# Shaping a minibinder for a MazG domain

The target is the putative catalytic core domain-containing NTP pyrophosphohydrolase MazG from Pseudomonadota: MLRWAIRAVAANSYRKKAISESSRASSKANDAKRKFSYAKREKDTNKKLDYMCEGLDNLAEAVSHSSNSIEPLAEVSFVASLLVESIQNNLDAQTEDIVKKLK

The starting design is an 85-residue minibinder: MPPKLRKSLERLLKIYKKARKDIADAIEYNKDRLKDLEENSEPGDEAAEEDMENIRKNLKALKKAYKSDDKYIKALEKILKENEN

This is the structural model for those sequences.
Amino acid sequence: MLRWAIRAVAANSYRKKAISESSRASSKANDAKRKFSYAKREKDTNKKLDYMCEGLDNLAEAVSHSSNSIEPLAEVSFVASLLVESIQNNLDAQTEDIVKKLK
Amino acid sequence: MPPKLRKSLERLLKIYKKARKDIADAIEYNKDRLKDLEENSEPGDEAAEEDMENIRKNLKALKKAYKSDDKYIKALEKILKENEN
Repeated sequence: MLRWAIRAVAANSYRKKAISESSRASSKANDAKRKFSYAKREKDTNKKLDYMCEGLDNLAEAVSHSSNSIEPLAEVSFVASLLVESIQNNLDAQTEDIVKKLK
Repeated sequence: MPPKLRKSLERLLKIYKKARKDIADAIEYNKDRLKDLEENSEPGDEAAEEDMENIRKNLKALKKAYKSDDKYIKALEKILKENEN
């Protein structure tokens, strides 16, 4: 019983952190998507390269925030599966697009 | 490959590798938690059964995320190797 009370308090704290980091990961993934979209439309090779690199930098930040939202999984089981799926979908969408364009 | 693009890809790869390691650590921790509960919980302990089921769901999601990150790490490594100046 005490273990459940301690876990319930910790679960709420980790749930809040996981939601916050997931939101930040999603925001950065969307920023990356926007920069890649600008790169697709840009005709100047130097500006196109700049947009690509900005997109990759935003994507790297999204991955970092995604990792931070996954860390609470070691402490709480209930919240994590929803957040892992959401975060991974965001990462997969941006990473797959870039990998295809580079190959 | 332009040097600026290579640097951005190398940074992305480094961060993905850290993410993969963190996921692997979380998988191992949750596997140990599940084993502890399976060995030490009393029959009919509904709270323990709920916790074990949640851990199993989380392990499934973590393993899926690990496989996806591993795939992209390997793809990024191939791109960087094939585009060595």

The site spans target L49 to K103, mostly helices, with a loop from V76 to V79. Binder helix 1 runs along target C53 to A74, and helix 2 along S81 to L102. All structures and binding effects here are computed, not measured, and may be mistaken. Mutations are in the binder, and each candidate is compared with the parent sequence, the best design up to that point.

## The contacts at C53 and S81

Binder L5 rests on target C53. How does L5W affect affinity?

Prediction: affinity decreases. The complex cannot be modelled reliably, perhaps because the indole is too bulky here.

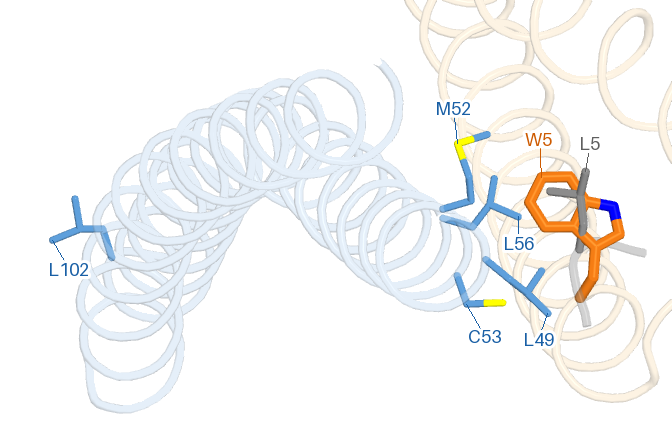
L5W near target C53, L56 and L102, with the old side chain gray, the new one orange and the target blue. Each close-up shows one of several predicted models, with close polar atoms joined by dashes; only those that persist from model to model count as bonds in the text.

Binder N58 hydrogen-bonds to the backbone of target S81. What is the binding outcome of N58W?

Prediction: unchanged binding. Tryptophan lies against target I70, L73 and S81, and this packing may offset the lost bond.

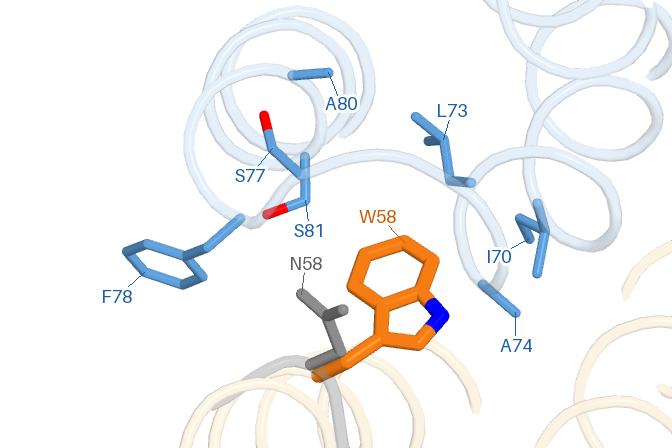
N58W near target I70, L73 and S81.

Binder A61 sits against target S81 and V84. Which way does A61M shift affinity?

Prediction: downward. No dependable binding arrangement emerges, suggesting little room for a long side chain.

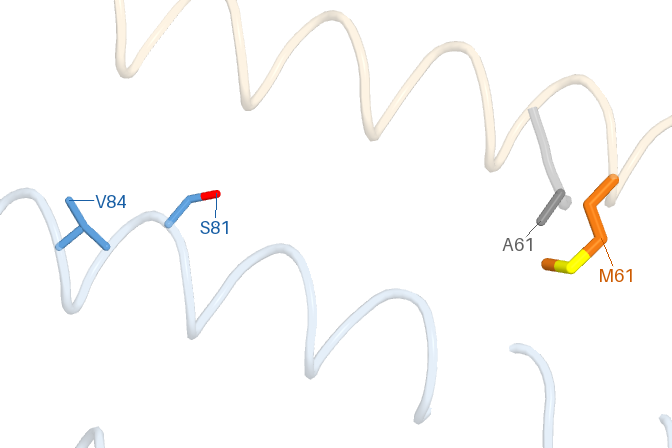
A61M near target S81 and V84.

## The long helical face and its edges

Binder I15 contacts target A60, V63 and S64. What does I15A do to affinity?

Prediction: affinity increases greatly, and this candidate becomes the parent sequence. Alanine keeps A60 and V63 but leaves S64. Removing a beta-branched residue may help the helix form and seat itself.

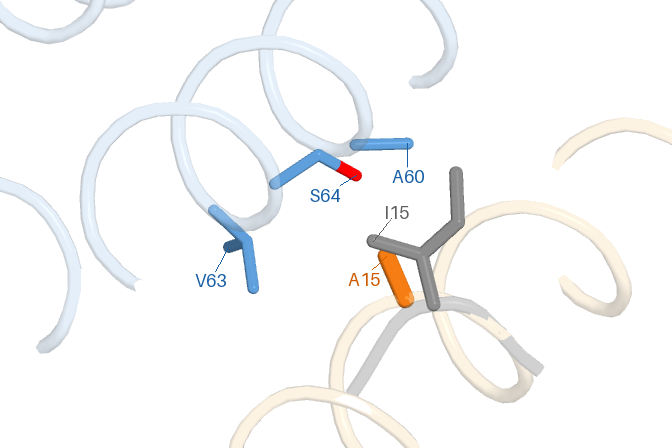
I15A near target A60, V63 and S64.

Binder L9 nestles against target L56 and L102. How does binding fare with L9G?

Prediction: severely impaired binding. Glycine only grazes L56, although binder L5 now reaches target L102 and binder I79 reaches target K103. The mutation probably empties a hydrophobic anchor point and loosens the helix.

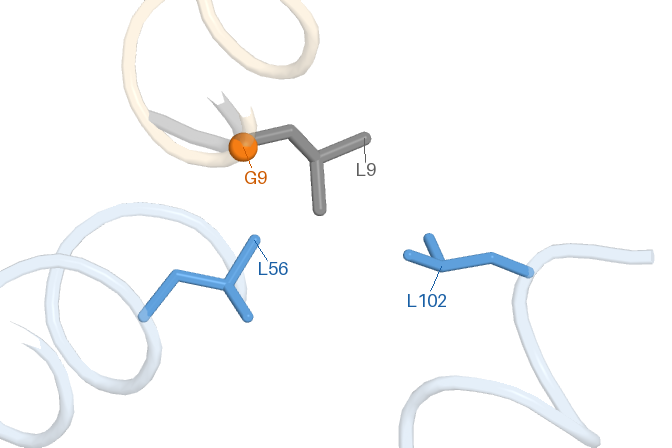
L9G near target L56 and L102.

Binder D51 has no lasting target contact. In which direction does D51E move affinity?

Prediction: neither direction. The longer acid reaches target S77, apparently too peripheral a contact to matter.

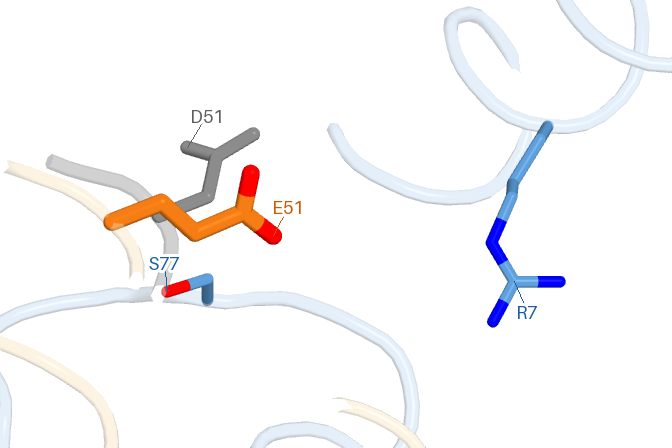
D51E near target R7 and S77.

Binder K71 only brushes target E96. What effect does K71G have?

Prediction: affinity decreases sharply. Glycine makes no steady contact, and neighbouring binder Y72 loses its hydrogen bond to E96. A flexible residue within the helix may unsettle the contacts around it.

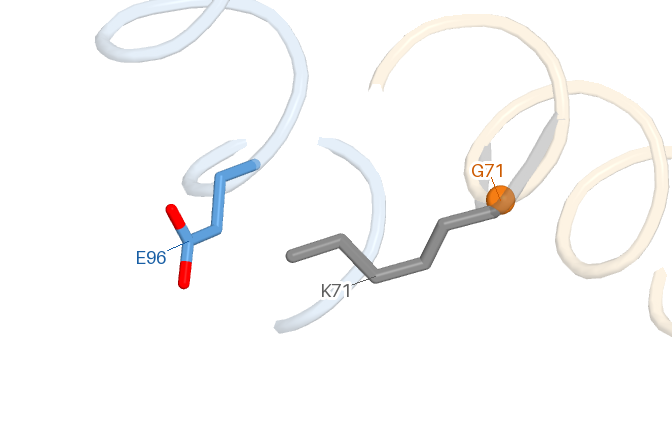
K71G near target E96.

Binder R11 forms a salt bridge with target D57. What happens to binding with R11L?

Prediction: greatly impaired binding. Leucine skims target D57 and A60, likely leaving the acid short of a partner. A new hydrogen bond from binder R33 to the target A74 backbone does not compensate.

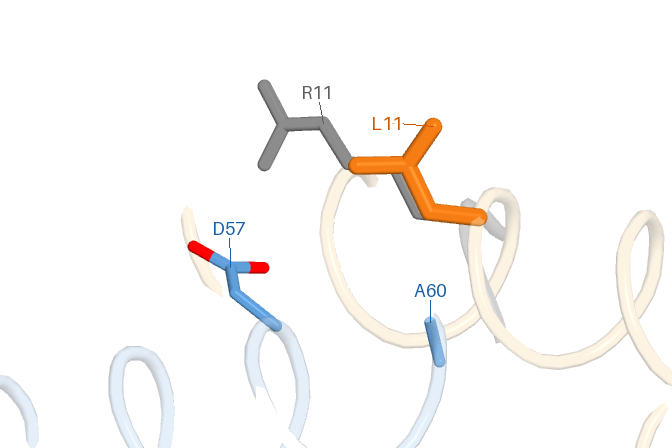
R11L near target D57 and A60.

Binder Y16 lies against target V63 and T95 and hydrogen-bonds to T95. Where does Y16W take affinity?

Prediction: steeply downward. Tryptophan keeps the packing but loses the bond, suggesting that this spot needs tyrosine's hydroxyl or its narrower ring.

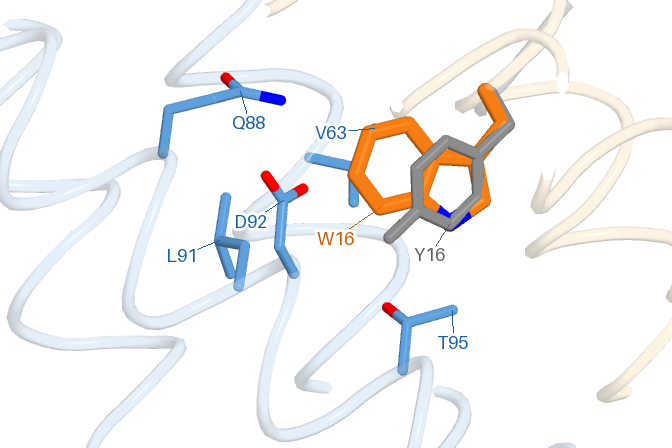
Y16W near target V63, D92 and T95.

## Around D92 and A74

Binder S68 hydrogen-bonds to target D92. How does S68N affect affinity?

Prediction: affinity decreases greatly. Asparagine keeps the bond, and binder Y16 and R33 gain bonds to target D92 and A74 respectively. However, binder A65 and D69 both lose target Q88, so the larger side chain may displace helix 2.

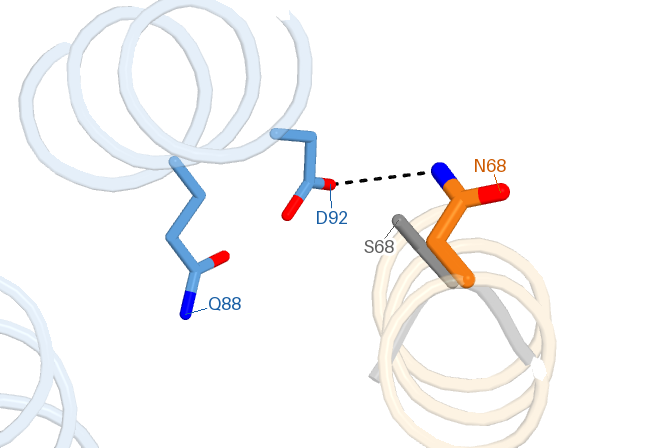
S68N near target Q88 and D92.

Binder Y29 contacts target A74 and E75 and hydrogen-bonds to E75. What is the outcome of Y29W?

Prediction: unchanged binding. Tryptophan covers the same residues without the bond, so aromatic packing seems sufficient here.

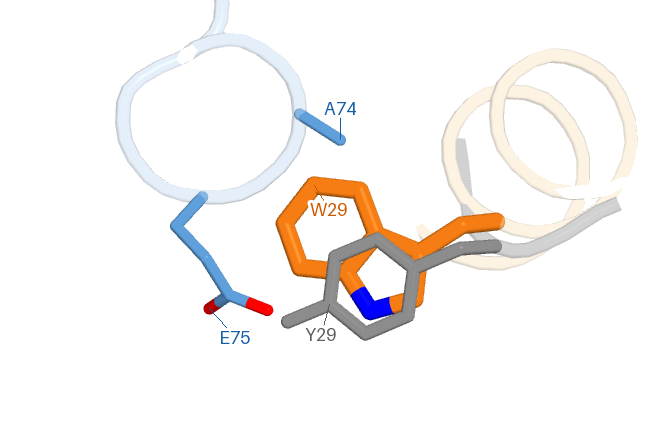
Y29W near target A74 and E75.

Binder D51 makes no steady contact, S68 bonds to target D92, and D69 bonds to target Q88 while sitting near the like-charged D92. Which way does D51Q/S68Q/D69E shift affinity?

Prediction: downward. Q51 stays unengaged, Q68 merely grazes target N89 and D92, and E69 loses the Q88 bond while remaining near D92. Binder A65, Y72 and A75 lose packing against target Q88, T95 and V99 respectively. Longer side chains may push helix 2 away, though no single mutation can be blamed.

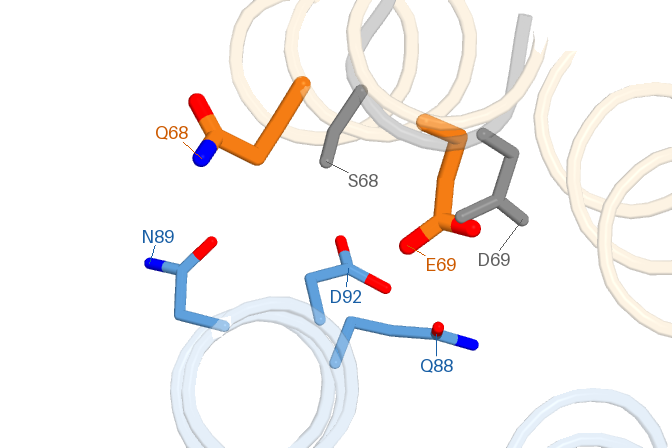
S68Q and D69E near target Q88, N89 and D92.

Binder A19 lightly touches target V63 and S67, and K78 has no regular partner. Binder Y72 lies against target D92, T95 and E96, bonding to E96 and the D92 backbone. What does A19K/Y72H/K78E do to affinity?

Prediction: affinity increases, giving a new parent sequence. K19 extends along target V63, S66 and S67 and hydrogen-bonds to target Q88. H72 retains the packing and bonds to D92 but not E96, while E78 forms a salt bridge with target K103. Better polar pairing may explain the gain, but the mutations' shares cannot be separated.

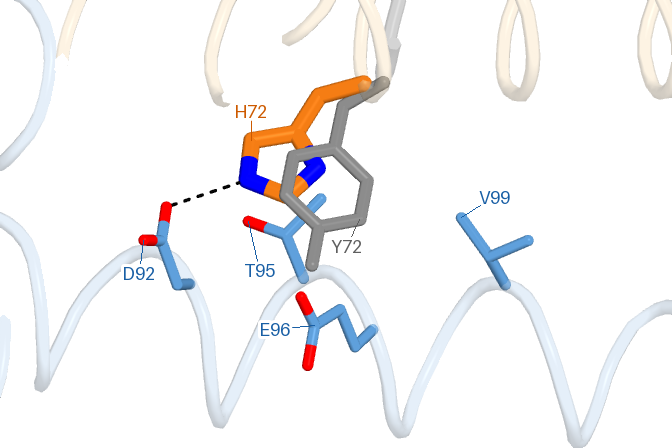
Y72H near target D92, T95 and E96.

Binder N30 rests against target A74. How does binding fare with N30L?

Prediction: improved binding, and the mutation joins the parent sequence. Leucine touches the same residue. A more hydrophobic side chain plausibly suits alanine's methyl group better than a small amide does.

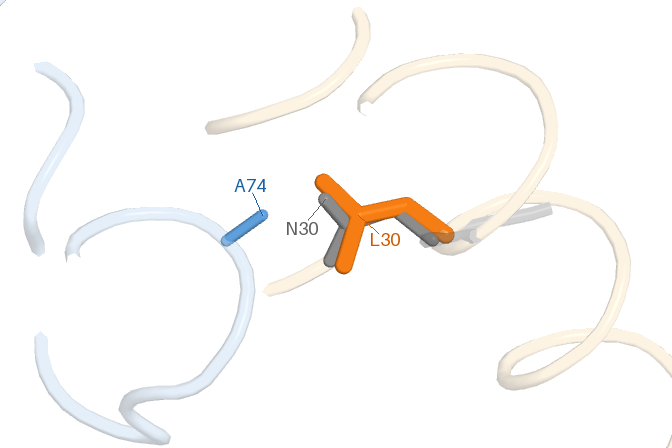
N30L near target A74.

## The flanks of the interface

Binder A15 contacts target A60 and V63. In which direction does A15Y move affinity?

Prediction: neither direction, so A15 stays. Tyrosine also reaches target S64, and binder R11 switches from target D57 to E61 amid other traded contacts. Since a large ring fits, isoleucine's drawback was probably shape rather than size.

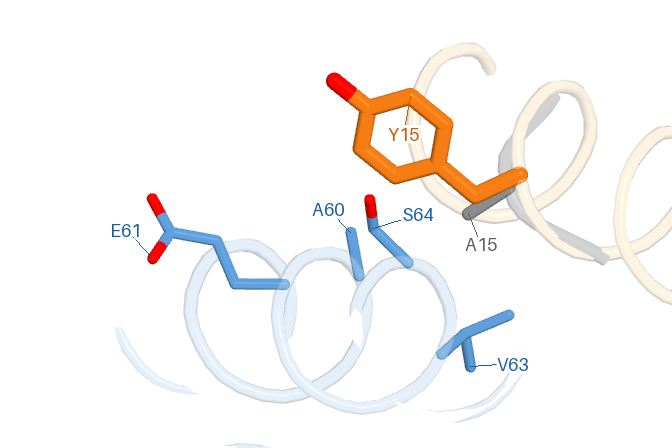
A15Y near target A60, E61, V63 and S64.

Binder N54 bonds to the backbone of target S77 and leans on F78. What effect does N54Q have?

Prediction: no discernible effect on affinity. Glutamine preserves both interactions and adds packing against S77, so the loop seems to accept either amide.

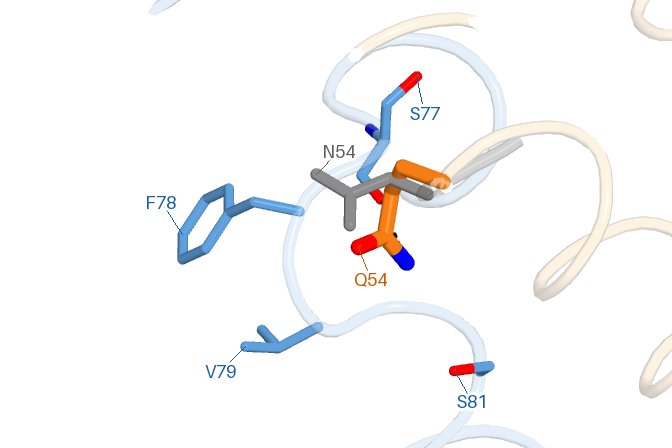
N54Q near target S77 and F78.

Binder K4 pairs with target D50 and contacts C53, D22 bonds to target S67, and both D22 and I23 touch target I70. What is the outcome of K4A/D22N/I23L?

Prediction: unchanged binding. A4 gives up the salt bridge and only brushes C53. N22 bonds to S67, including its backbone, and L23 keeps I70. The salt bridge may be dispensable, or the other mutations may mask its loss.

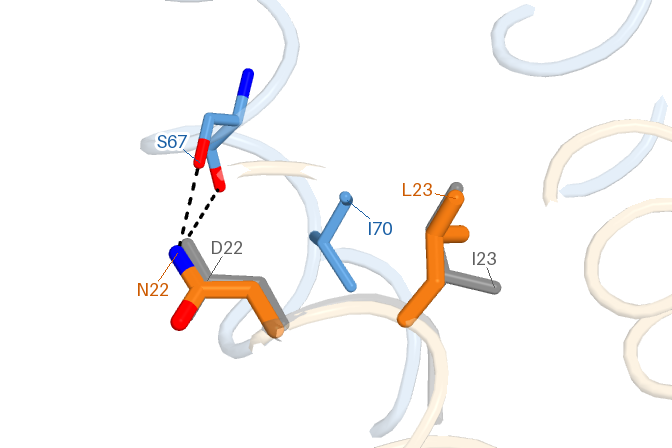
D22N and I23L near target S67 and I70.

Binder L30 sits against target A74. Where does L30Y take affinity?

Prediction: neither up nor down. Tyrosine contacts target L73 and A74 and hydrogen-bonds to the L73 and V76 backbones. Its ring may supply the same nonpolar cover as leucine, with the bonds adding little.

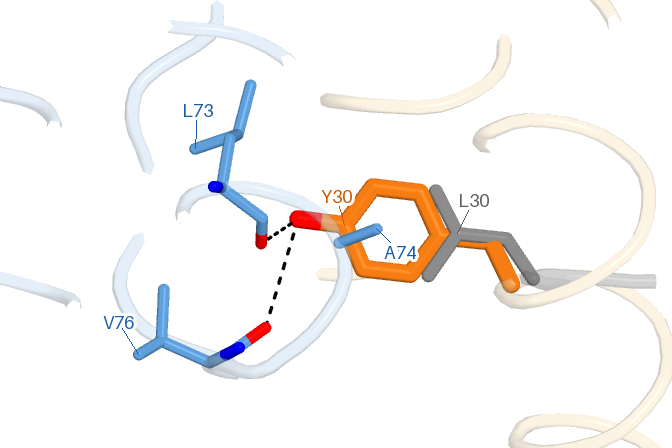
L30Y near target L73, A74 and V76.

Binder K67 has no steady target contact. How does K67D affect affinity?

Prediction: no discernible effect. Aspartate also stays clear of the target, which probably explains why reversing the charge is tolerated.

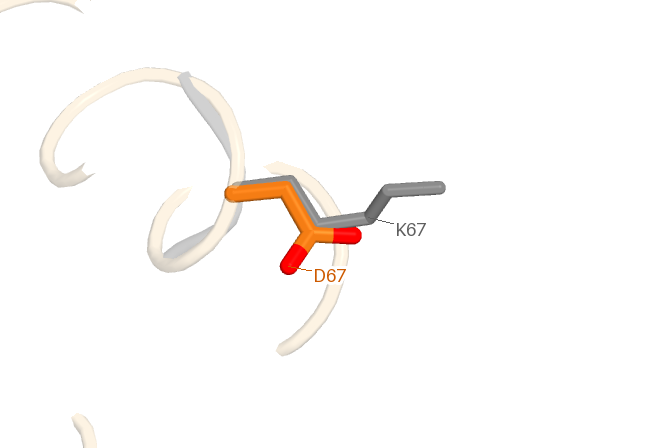
K67D, with no target residue close enough to be drawn.

## What this target wants

The best design carries I15A/A19K/N30L/Y72H/K78E and is predicted to bind far better than the starting design: MPPKLRKSLERLLKAYKKKRKDIADAIEYLKDRLKDLEENSEPGDEAAEEDMENIRKNLKALKKAYKSDDKHIKALEEILKENEN

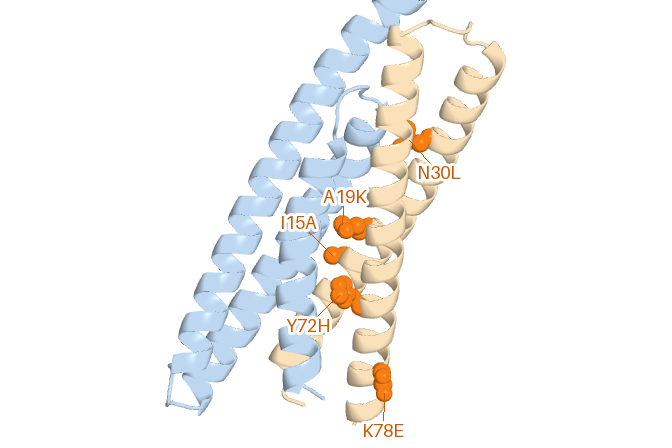
The final complex, with the target pale blue, the binder pale orange and the changed side chains as orange spheres.

On binder helix 1, the predictions favor leucine at 9 against target L56 and L102, a positive charge at 11 opposite target D57, and tyrosine at 16 bonding to target T95. Alanine or tyrosine is preferred over isoleucine at 15, and leucine or tyrosine over asparagine at 30.

On helix 2, they favor small residues at 61 and 68, with the binder's contacts to target Q88 and D92 intact. Binder K19, H72 and E78 are favored as a set, although E78's salt bridge does not persist in the final model. Binder positions 29, 54, 58 and 67 tolerate the alternatives tried, as does 51 with glutamate.

The predictions argue against glycine at binder positions 9 and 71, tryptophan at 5 and 16, and longer side chains at 61 and 68. Extra contacts alone do not assure a better predicted affinity.